A phenylalanine on one of the target's helices, with methionine and leucine a turn away, offers an oily foothold to a binder. The target is a transcriptional regulator from Pallidibacillus thermolactis, possibly just one domain of it, and the starting design is an 85-residue minibinder that meets it with two helices. Every structure and binding outcome here comes from computer prediction, not measurement.

Target: MRLLHMTKEERKKCIKNVEKHFRNYNNYKISLSNLERQLSIASSDNPRYYSPPHSNKHSSEKFIKSEIEFMKMLIETIDKALTELSDIEREFVQYRYFNKWTVNKTALEMGYSEKAIFTIRNQVMDKLIIGLGSLSFMQ

Starting binder: MSEEERRAALTEQLLEMLDFMKELEEYIRRLERRVRERERERRESGDDEPGGSAEDRYIAYAYETAREMQRLLAEYVRNLLEALQ

The two are predicted to dock like this:
Amino acid sequence: MRLLHMTKEERKKCIKNVEKHFRNYNNYKISLSNLERQLSIASSDNPRYYSPPHSNKHSSEKFIKSEIEFMKMLIETIDKALTELSDIEREFVQYRYFNKWTVNKTALEMGYSEKAIFTIRNQVMDKLIIGLGSLSFMQ
Amino acid sequence: MSEEERRAALTEQLLEMLDFMKELEEYIRRLERRVRERERERRESGDDEPGGSAEDRYIAYAYETAREMQRLLAEYVRNLLEALQ
């Protein structure tokens, strides 16, 4: 299922954006982990910690919290989109984007021709453009 | 990091988030137009299925997700502006 009325150019741009997000998925998870650690430090109530006089602790905490919520939304959107894929389609995504294998290596590992791999890719992209929603239009 | 470098980094982040907000608003407008088109198409065809077609449900899901992201992004930008004060 995909949005109707996409031009070929719009579809190509959406595919590039989808590919970017999936290639960065693990980086988003690492970033979220780092932000959660930063929040834990910033919200510490240990009296031995001193805040510099010019520090805006409350604004820093709110900033980190909002960054965490935004990063969670990115990751959750990708996770939900992955649930819409078949087992074969998820395997393709794993090899192509999470393992960063070439099309040829992916095709060989999955036991498919190049033509079959391009069919699977198109089916995957039709689902992911919808599943990522606004992320498919954001660079 | 100096205060000037911190402010420059936060400003760069702000500009990036404003670009995201612009693209998100454009996407939301596209979804709103599609919803109106689907409503017209259903009315003209006499199709009165409860809940609409599978496409109608996907469009509604995409719209609600985009609106939620818009709310989160607006809060992030507001907090970023406060951090710059």
């Amino acid at each position: 299922m995909r949005l109707l009325h996409m031009t070929k150019e719009e579809r190509k741009k959406c595919i590039k954006n989808v590919e970017k997000h999936f290639r960065n998925y693990n980086n988003y998870k690492i970033s979220l982990s780092n932000l959660e650690r930063q929040l834990s430090i910033a919200s510490s109530d240990n009296p031995r910690y001193y805040s510099p006089p010019h520090s805006n602790k409350h604004s820093s905490e709110k900033f980190i919290k909002s960054e965490i919520e935004f990063m969670k939304m990115l990751i959750e959107t990708i996770d939900k989109a992955l649930t819409e894929l078949s087992d074969i389609e998820r395997e393709f995504v794993q090899y192509r984007y999470f393992n960063k294998w070439t099309v040829n290596k992916t095709a060989l590992e999955m036991g498919y021709s190049e033509k079959a791999i391009f069919t699977i890719r198109n089916q995957v992209m039709d689902k992911l453009i919808i599943g990522l929603g606004s992320l498919s239009f954001m660079q | 990091m100096s205060e000037e470098e911190r402010r420059a980094a936060l400003t760069e982040q702000l500009l990036e988030m404003l670009d995201f907000m612009k693209e998100l608003e454009e996407y939301i407008r596209r979804l709103e137009r599609r919803v109106r088109e689907r409503e017209r198409e259903r009315r003209e065809s006499g199709d009165d299925e409860p809940g609409g077609s599978a496409e109608d449900r996907y469009i509604a899901y995409a719209y609600e997700t985009a609106r939620e992201m818009q709310r989160l992004l607006a809060e992030y930008v507001r907090n970023l502006l406060e951090a710059l004060q």

Each mutant is built from and compared with the baseline, the best design so far. Substitutions are always in the binder.

Q: Y58, in binder helix 2, packs against target I130. Up, down, or flat: how does Y58W affect predicted binding?

A: Flat. Tryptophan keeps I130 and reaches target L3, while binder E23 loses target M138. The larger ring seems to bring no net benefit.

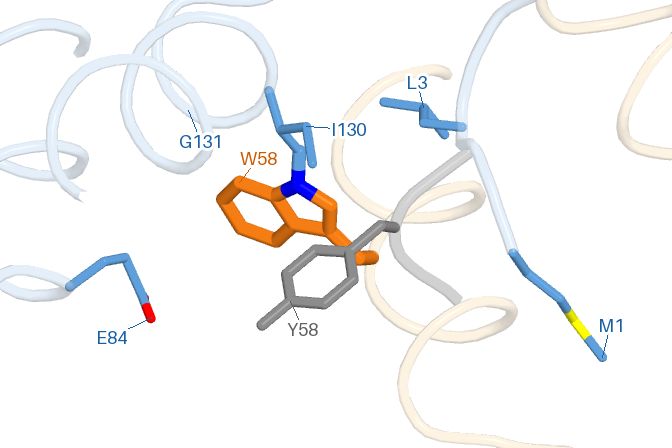
Y58W near target L3 and I130, with the old side chain gray, the new one orange and target residues blue. Here and below, any dashes link polar atoms that lie close in one sampled model; the discussion ignores those that don't recur across predictions.

Q: In helix 1, F20 rests on target F70 and M138, and R30 pairs with target E10 and touches F137. In helix 2, L72 meets target M73. Is F20V with R30N and L72A an upgrade?

A: No, a predicted downgrade, with no reliable placement on the target. Two hydrophobic side chains shrink and a salt bridge loses its positive partner, and any of these could be responsible.

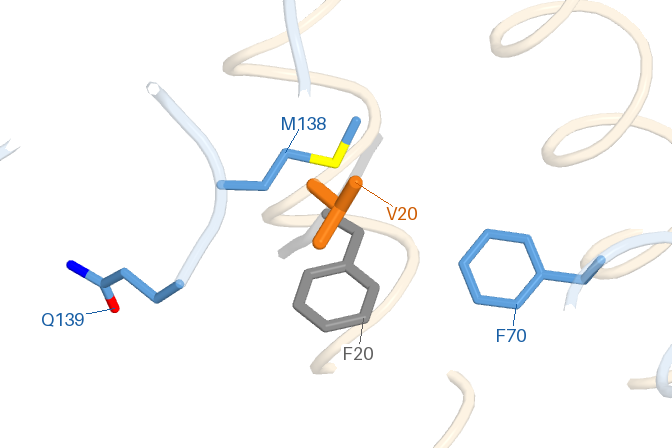
F20V near target F70 and M138.

Q: Y27, in helix 1, covers target G133, S134 and F137. In helix 2, E68 touches target M73 and A83 grazes S59. Should I prioritize a mutant with Y27D, E68P and A83M?

A: No, deprioritize it; predicted binding falls and the docking becomes uncertain. Aspartate is a poor stand-in for a packed ring and proline disrupts helices, though neither effect is isolated.

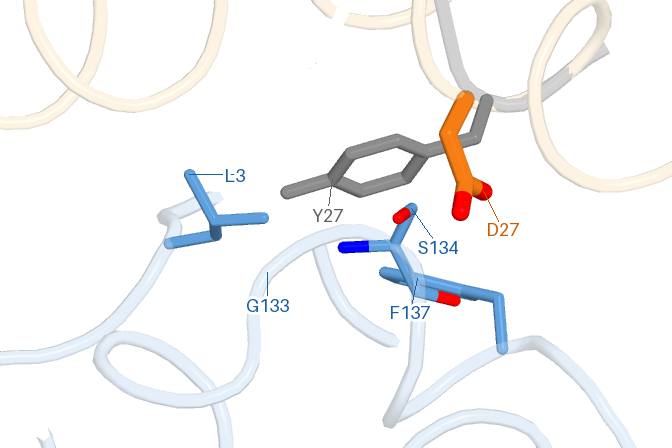
Y27D, laid onto the baseline's pose, near target G133, S134 and F137.

Q: Along helix 2, Y58 touches target I130, Y76 lies on target F63, S66 and E67 and hydrogen-bonds to E67, L80 meets target F63, and A83 grazes target S59. Do Y58V, Y76Q, L80I and A83T send predicted binding up, down, or leave it flat?

A: Down, and no dependable pose emerges. Losing two rings while adding beta-branched residues, which favor helices less, may weaken both packing and fold.

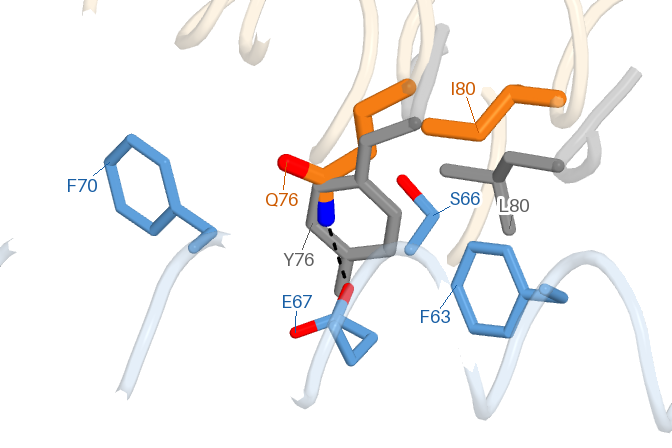
Y76Q and L80I near target F63, S66, E67 and F70.

Q: E23, in helix 1, touches target M138. In helix 2, T65 grazes target M73, and M69 packs against target M73 and L135. Is E23Q with T65M and M69F an upgrade?

A: Yes, a predicted upgrade, and the new baseline. Binder F69 nestles among target F70, M73, L74 and L135, M65 reaches target G133, and Q23 adds a hydrogen bond to the backbone of target Q139. Binder Y76 loses target S66. Fuller packing of the hydrophobic patch is a plausible cause, but the three substitutions share the credit.

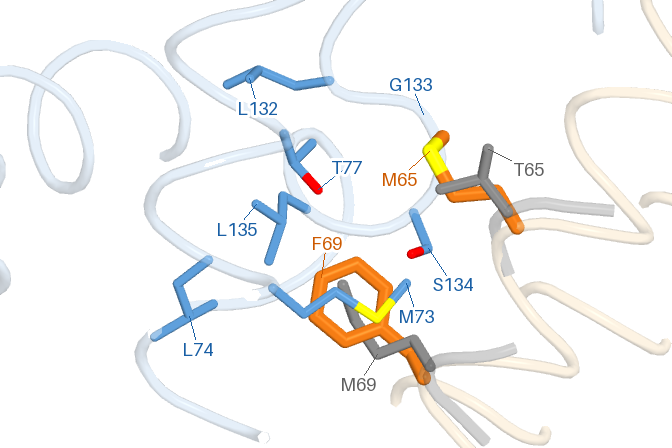
M69F and T65M near target M73, L74, G133 and L135.

Q: E75, in helix 2, sits near the like charge of target E69. Should I prioritize E75D?

A: No particular reason; predicted binding is about unchanged. The shorter acid only brushes target S66, and binder F20 picks up target Q139. This edge position appears to accept either acid.

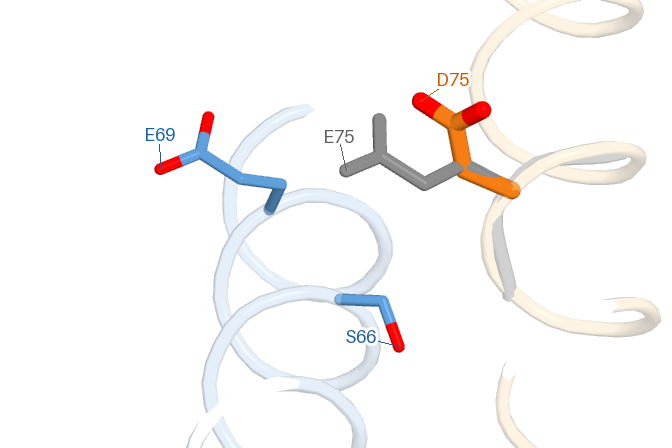
E75D near target S66 and E69.

Q: L10, in helix 1, packs against target F63. In helix 2, E55 grazes target R2 and L3, A62 has no lasting contact, and A66 grazes target S134. Up, down, or flat for predicted binding with L10Y, E55K, A62Y and A66V?

A: Far down, with no trustworthy pose. Bulk in place of the alanines may crowd the interface, and lysine could repel target R2.

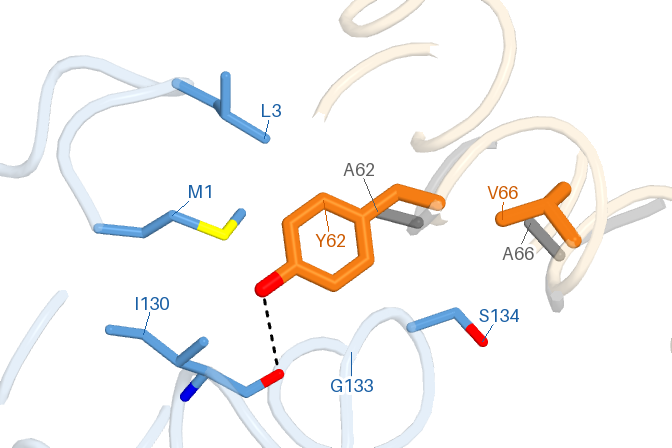
A62Y and A66V near target L3, I130 and S134.

Q: R30 pairs with target E10 and touches F137. Late in helix 2, N79 packs against target K62 and F63 and hydrogen-bonds to S66 and the K62 backbone, while E82 pairs with target K62. Is R30M with N79P and E82K an upgrade?

A: No, a large predicted downgrade, with uncertain placement. Neither salt bridge can survive, lysine would face another lysine, and proline probably distorts the helix.

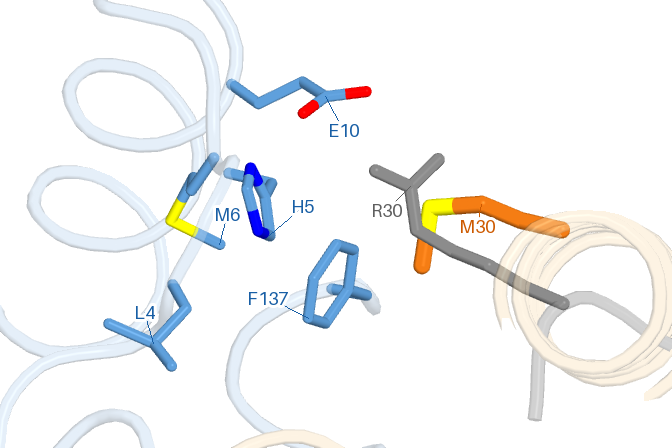
R30M near target E10 and F137.

Q: In helix 1, L24 touches target M138, and R34 packs against and hydrogen-bonds to target H5. L80 meets target F63. Should I prioritize L24A with R34K and L80W?

A: No, deprioritize it; expected binding falls and the binder finds no convincing position. Alanine may leave a gap, lysine may miss the hydrogen bond, or tryptophan may be too large.

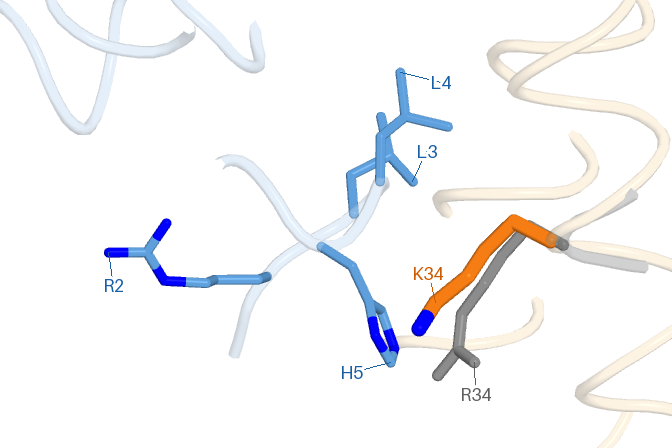
R34K, laid onto the baseline's pose, near target L3, L4 and H5.

Q: In helix 2, E55 grazes target R2 and L3, I59 packs against target L3, and M65 lies on target G133. With E55L, I59Y and M65K, is predicted binding up, down, or flat?

A: Far down, without a credible pose. Burying lysine's charge where methionine sat could be costly, though tyrosine crowding target L3 is also possible.

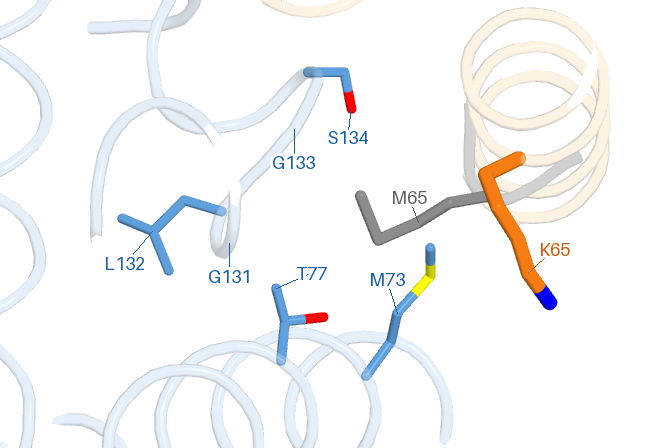
M65K near target M73, T77 and G133.

Q: E75 still lies near target E69. Is E75S an upgrade?

A: No, a predicted downgrade. Serine brushes target S66 and binder F20 gains target Q139, as with aspartate, but binder R34 stops packing against target H5. Removing a like charge might have been expected to help, and the local contacts do not explain the decline.

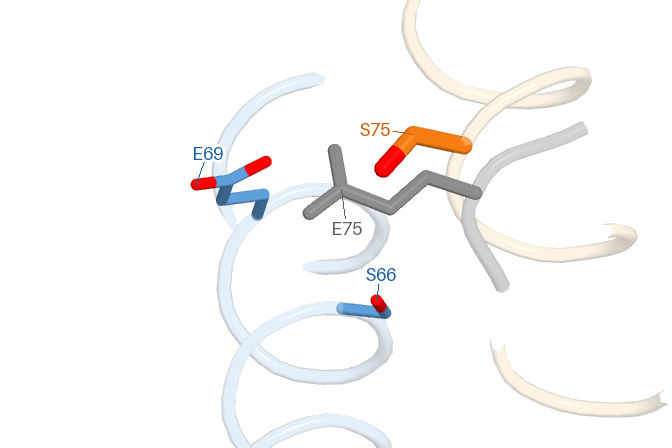
E75S near target S66 and E69.

Q: F20 rests on target F70 and M138, R34 engages target H5, E55 grazes target R2 and L3, and L80 meets target F63. Should I prioritize F20P with R34H, E55I and L80F?

A: No particular reason; predicted binding holds about level. Binder P20 only skims target F137, H34 moves to target L3, I55 grazes target M1 and I130, and F80 keeps target F63. Binder L10 loses target F63, while Q23 and L24 trade target M138 for F137 and S134, and Y27 hydrogen-bonds to the target I129 backbone. This rearrangement may offset the lost ring.

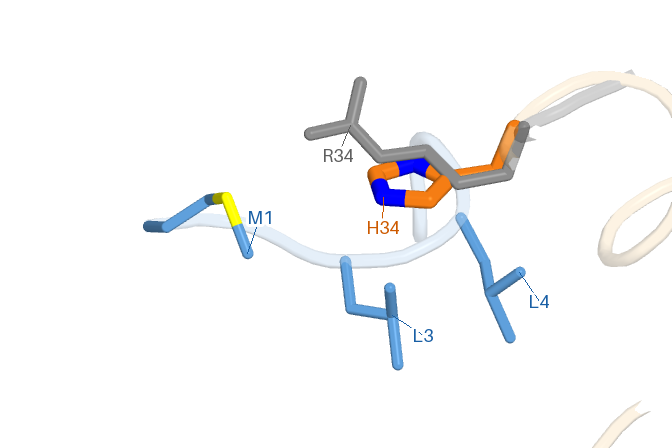
R34H near target M1, L3 and L4, with the old binder laid onto the new pose.

Q: L10 and L80 both pack against target F63, and E75 neighbors target E69. Up, down, or flat: what is predicted for L10I, E75D and L80F?

A: Down. Binder F80 retains target F63, but I10 and D75 make no lasting contact. E75D and L80F have each appeared in neutral mutants, which casts suspicion on L10I or on the combination.

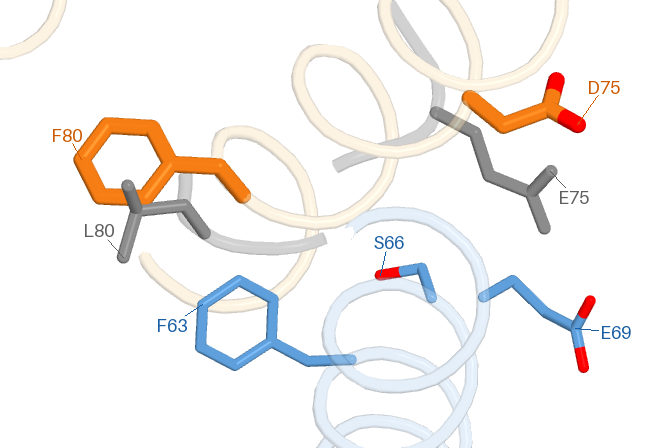
L80F and E75D near target F63, S66 and E69.

Q: Y58 packs against target I130. Is Y58L an upgrade?

A: Yes, a predicted upgrade, and it becomes the baseline. Leucine gathers target M1, L3 and I130. Binder L31 and A62 also reach target L3, and L72 gains target F70, although E68 loses target M73, F69 loses target L74, and Y76 loses its hydrogen bond to target E67. Leucine probably lets the target's N-terminal loop settle closer than either tyrosine or tryptophan does.

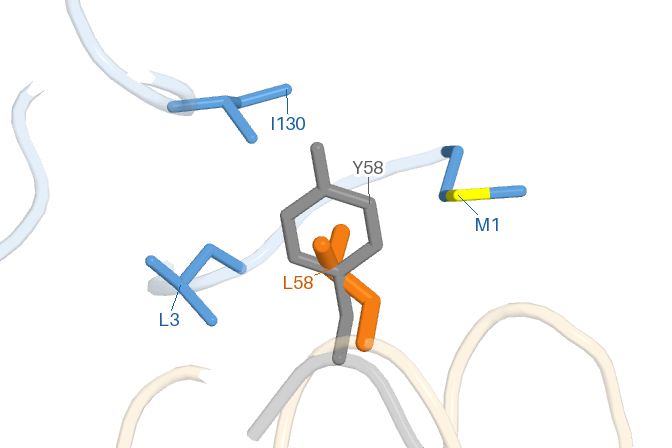
Y58L near target M1, L3 and I130.

Q: R30 now packs against target L4, hydrogen-bonds to the H5 backbone and pairs with E10. Should I prioritize R30I?

A: No, deprioritize it; predicted binding falls steeply and the pose becomes unreliable. This lone substitution suggests that arginine's long reach and charged, hydrogen-bonding tip anchor this end of the interface. Isoleucine offers neither.

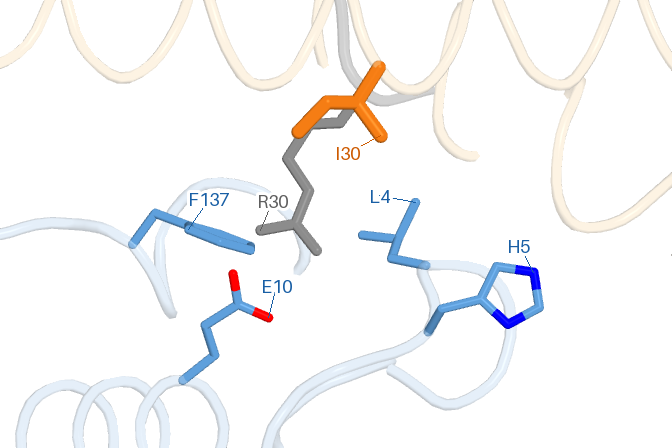
R30I near target L4, H5 and E10.

Q: L24 touches target M138, Y27 covers target L4, G133, S134 and F137, R30 holds target L4, H5 and E10, and A62 meets target L3. Do L24N, Y27Q, R30K and A62I move predicted binding up, down, or leave it flat?

A: Far down. Binder N24 hydrogen-bonds to target S134 and I62 meets target I130, but Q27 keeps only target F137 and K30 has no stable partner. Binder F20 loses target F70, and Q23 loses target M138 and Q139. Positive charge alone may not replace arginine, though the other substitutions cloud that inference.

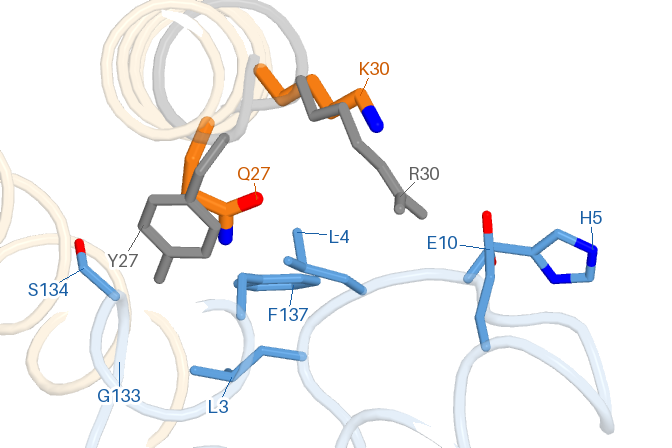
Y27Q and R30K near target L4, H5, E10 and F137.

Q: Q13, in helix 1, and A66 have no lasting target contact. In helix 2, L73 packs against target F70, and N79 touches target K62 and F63, hydrogen-bonding to S66 and the K62 backbone. Is Q13K with A66S, L73V and N79A an upgrade?

A: Yes, a predicted upgrade, and all four enter the baseline. Binder K13 stays free, S66 brushes target S134, V73 keeps target F70, and A79 keeps only target F63. Binder F20 gains target L135 and E68 regains target M73. Q23 shifts from target M138 and Q139 to F137, and L24 releases target M138. Smaller side chains may let the helices seat better, but no single cause is established.

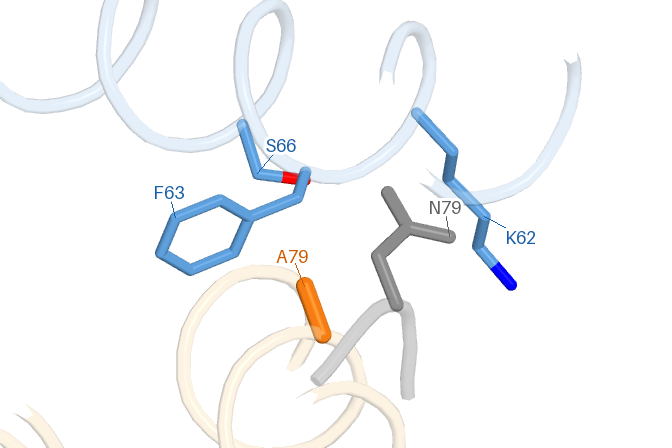
N79A near target K62, F63 and S66.

Q: E16, in helix 1, grazes target M138 and Q139, I59 packs against target L3, and Y76 lies on target E67 and F70, hydrogen-bonding to E67. Should I prioritize E16Q with I59M and Y76E?

A: No, deprioritize it; predicted binding falls and the binder shifts. Its Q16 is unengaged, M59 moves to target I130, and E76 keeps target F70 but hydrogen-bonds to target S66. Binder E55 gains target I130 and R57 pairs with target E84, yet M17 and F20 lose target F70, and F20 also loses L135. An acid beside target E67 may help push the binder off the hydrophobic patch.

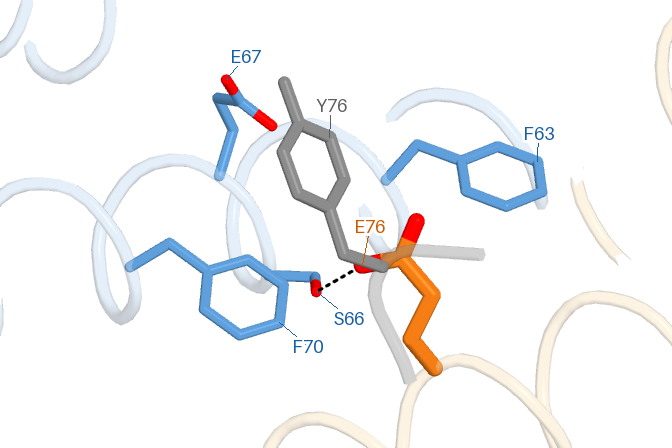
Y76E near target S66, E67 and F70.

Q: Y27 covers target L4, G133, S134 and F137. Up, down, or flat: how does Y27G affect predicted binding?

A: Down. Glycine merely skims target S134 and F137. Binder Q23 and L24 return to target M138, Q23 leaving F137, while R30 trades target L4 for F137 and L31 loses target L3. The ring probably bridges the target's N-terminal loop and C-terminal region, and glycine may also loosen the helix.

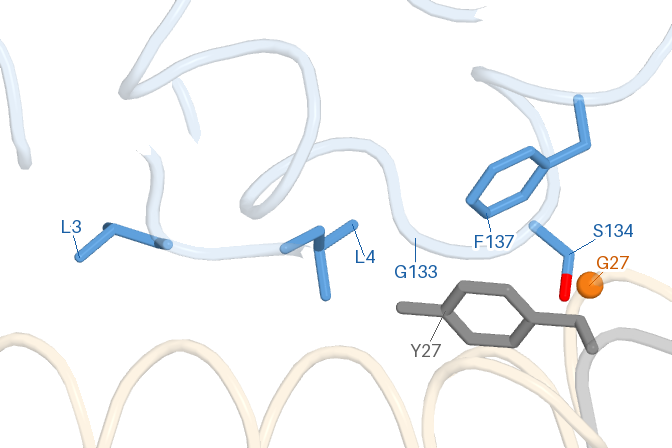
Y27G near target G133, S134 and F137.

The best design carries Q13K, E23Q, Y58L, T65M, A66S, M69F, L73V and N79A. It is predicted to bind far better than the start, with a confidently modelled interface.

Final binder: MSEEERRAALTEKLLEMLDFMKQLEEYIRRLERRVRERERERRESGDDEPGGSAEDRLIAYAYEMSREFQRLVAEYVRALLEALQ

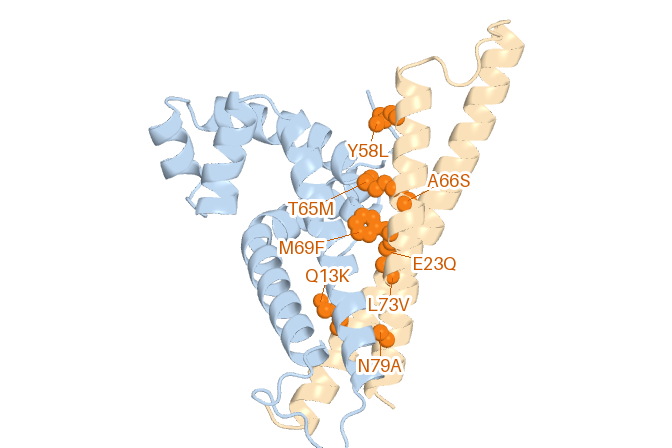
The whole final complex, with the target pale blue, the binder pale orange and side chains that differ from the start as orange spheres.

For this target, the predictions favor a broad hydrophobic face with polar anchors at its ends. Single substitutions give the clearest guidance: arginine at binder position 30 for target E10 and the H5 backbone, tyrosine at 27 across target L4, G133, S134 and F137, and leucine at 58 among target M1, L3 and I130. Either acid serves at 75.

With less direct evidence, they favor binder F69, M65, F20 and V73 on the patch formed by target F70, M73 and L135. Binder L10, A79 and L80 cover target F63, Y76 engages target E67 and F70, and E82 pairs with target K62.

The predictions argue against isoleucine at 30, glycine at 27 and serine at 75. More tentatively, they discourage bulk at 62 and 66, charge at 65 or 76, and proline in helix 2.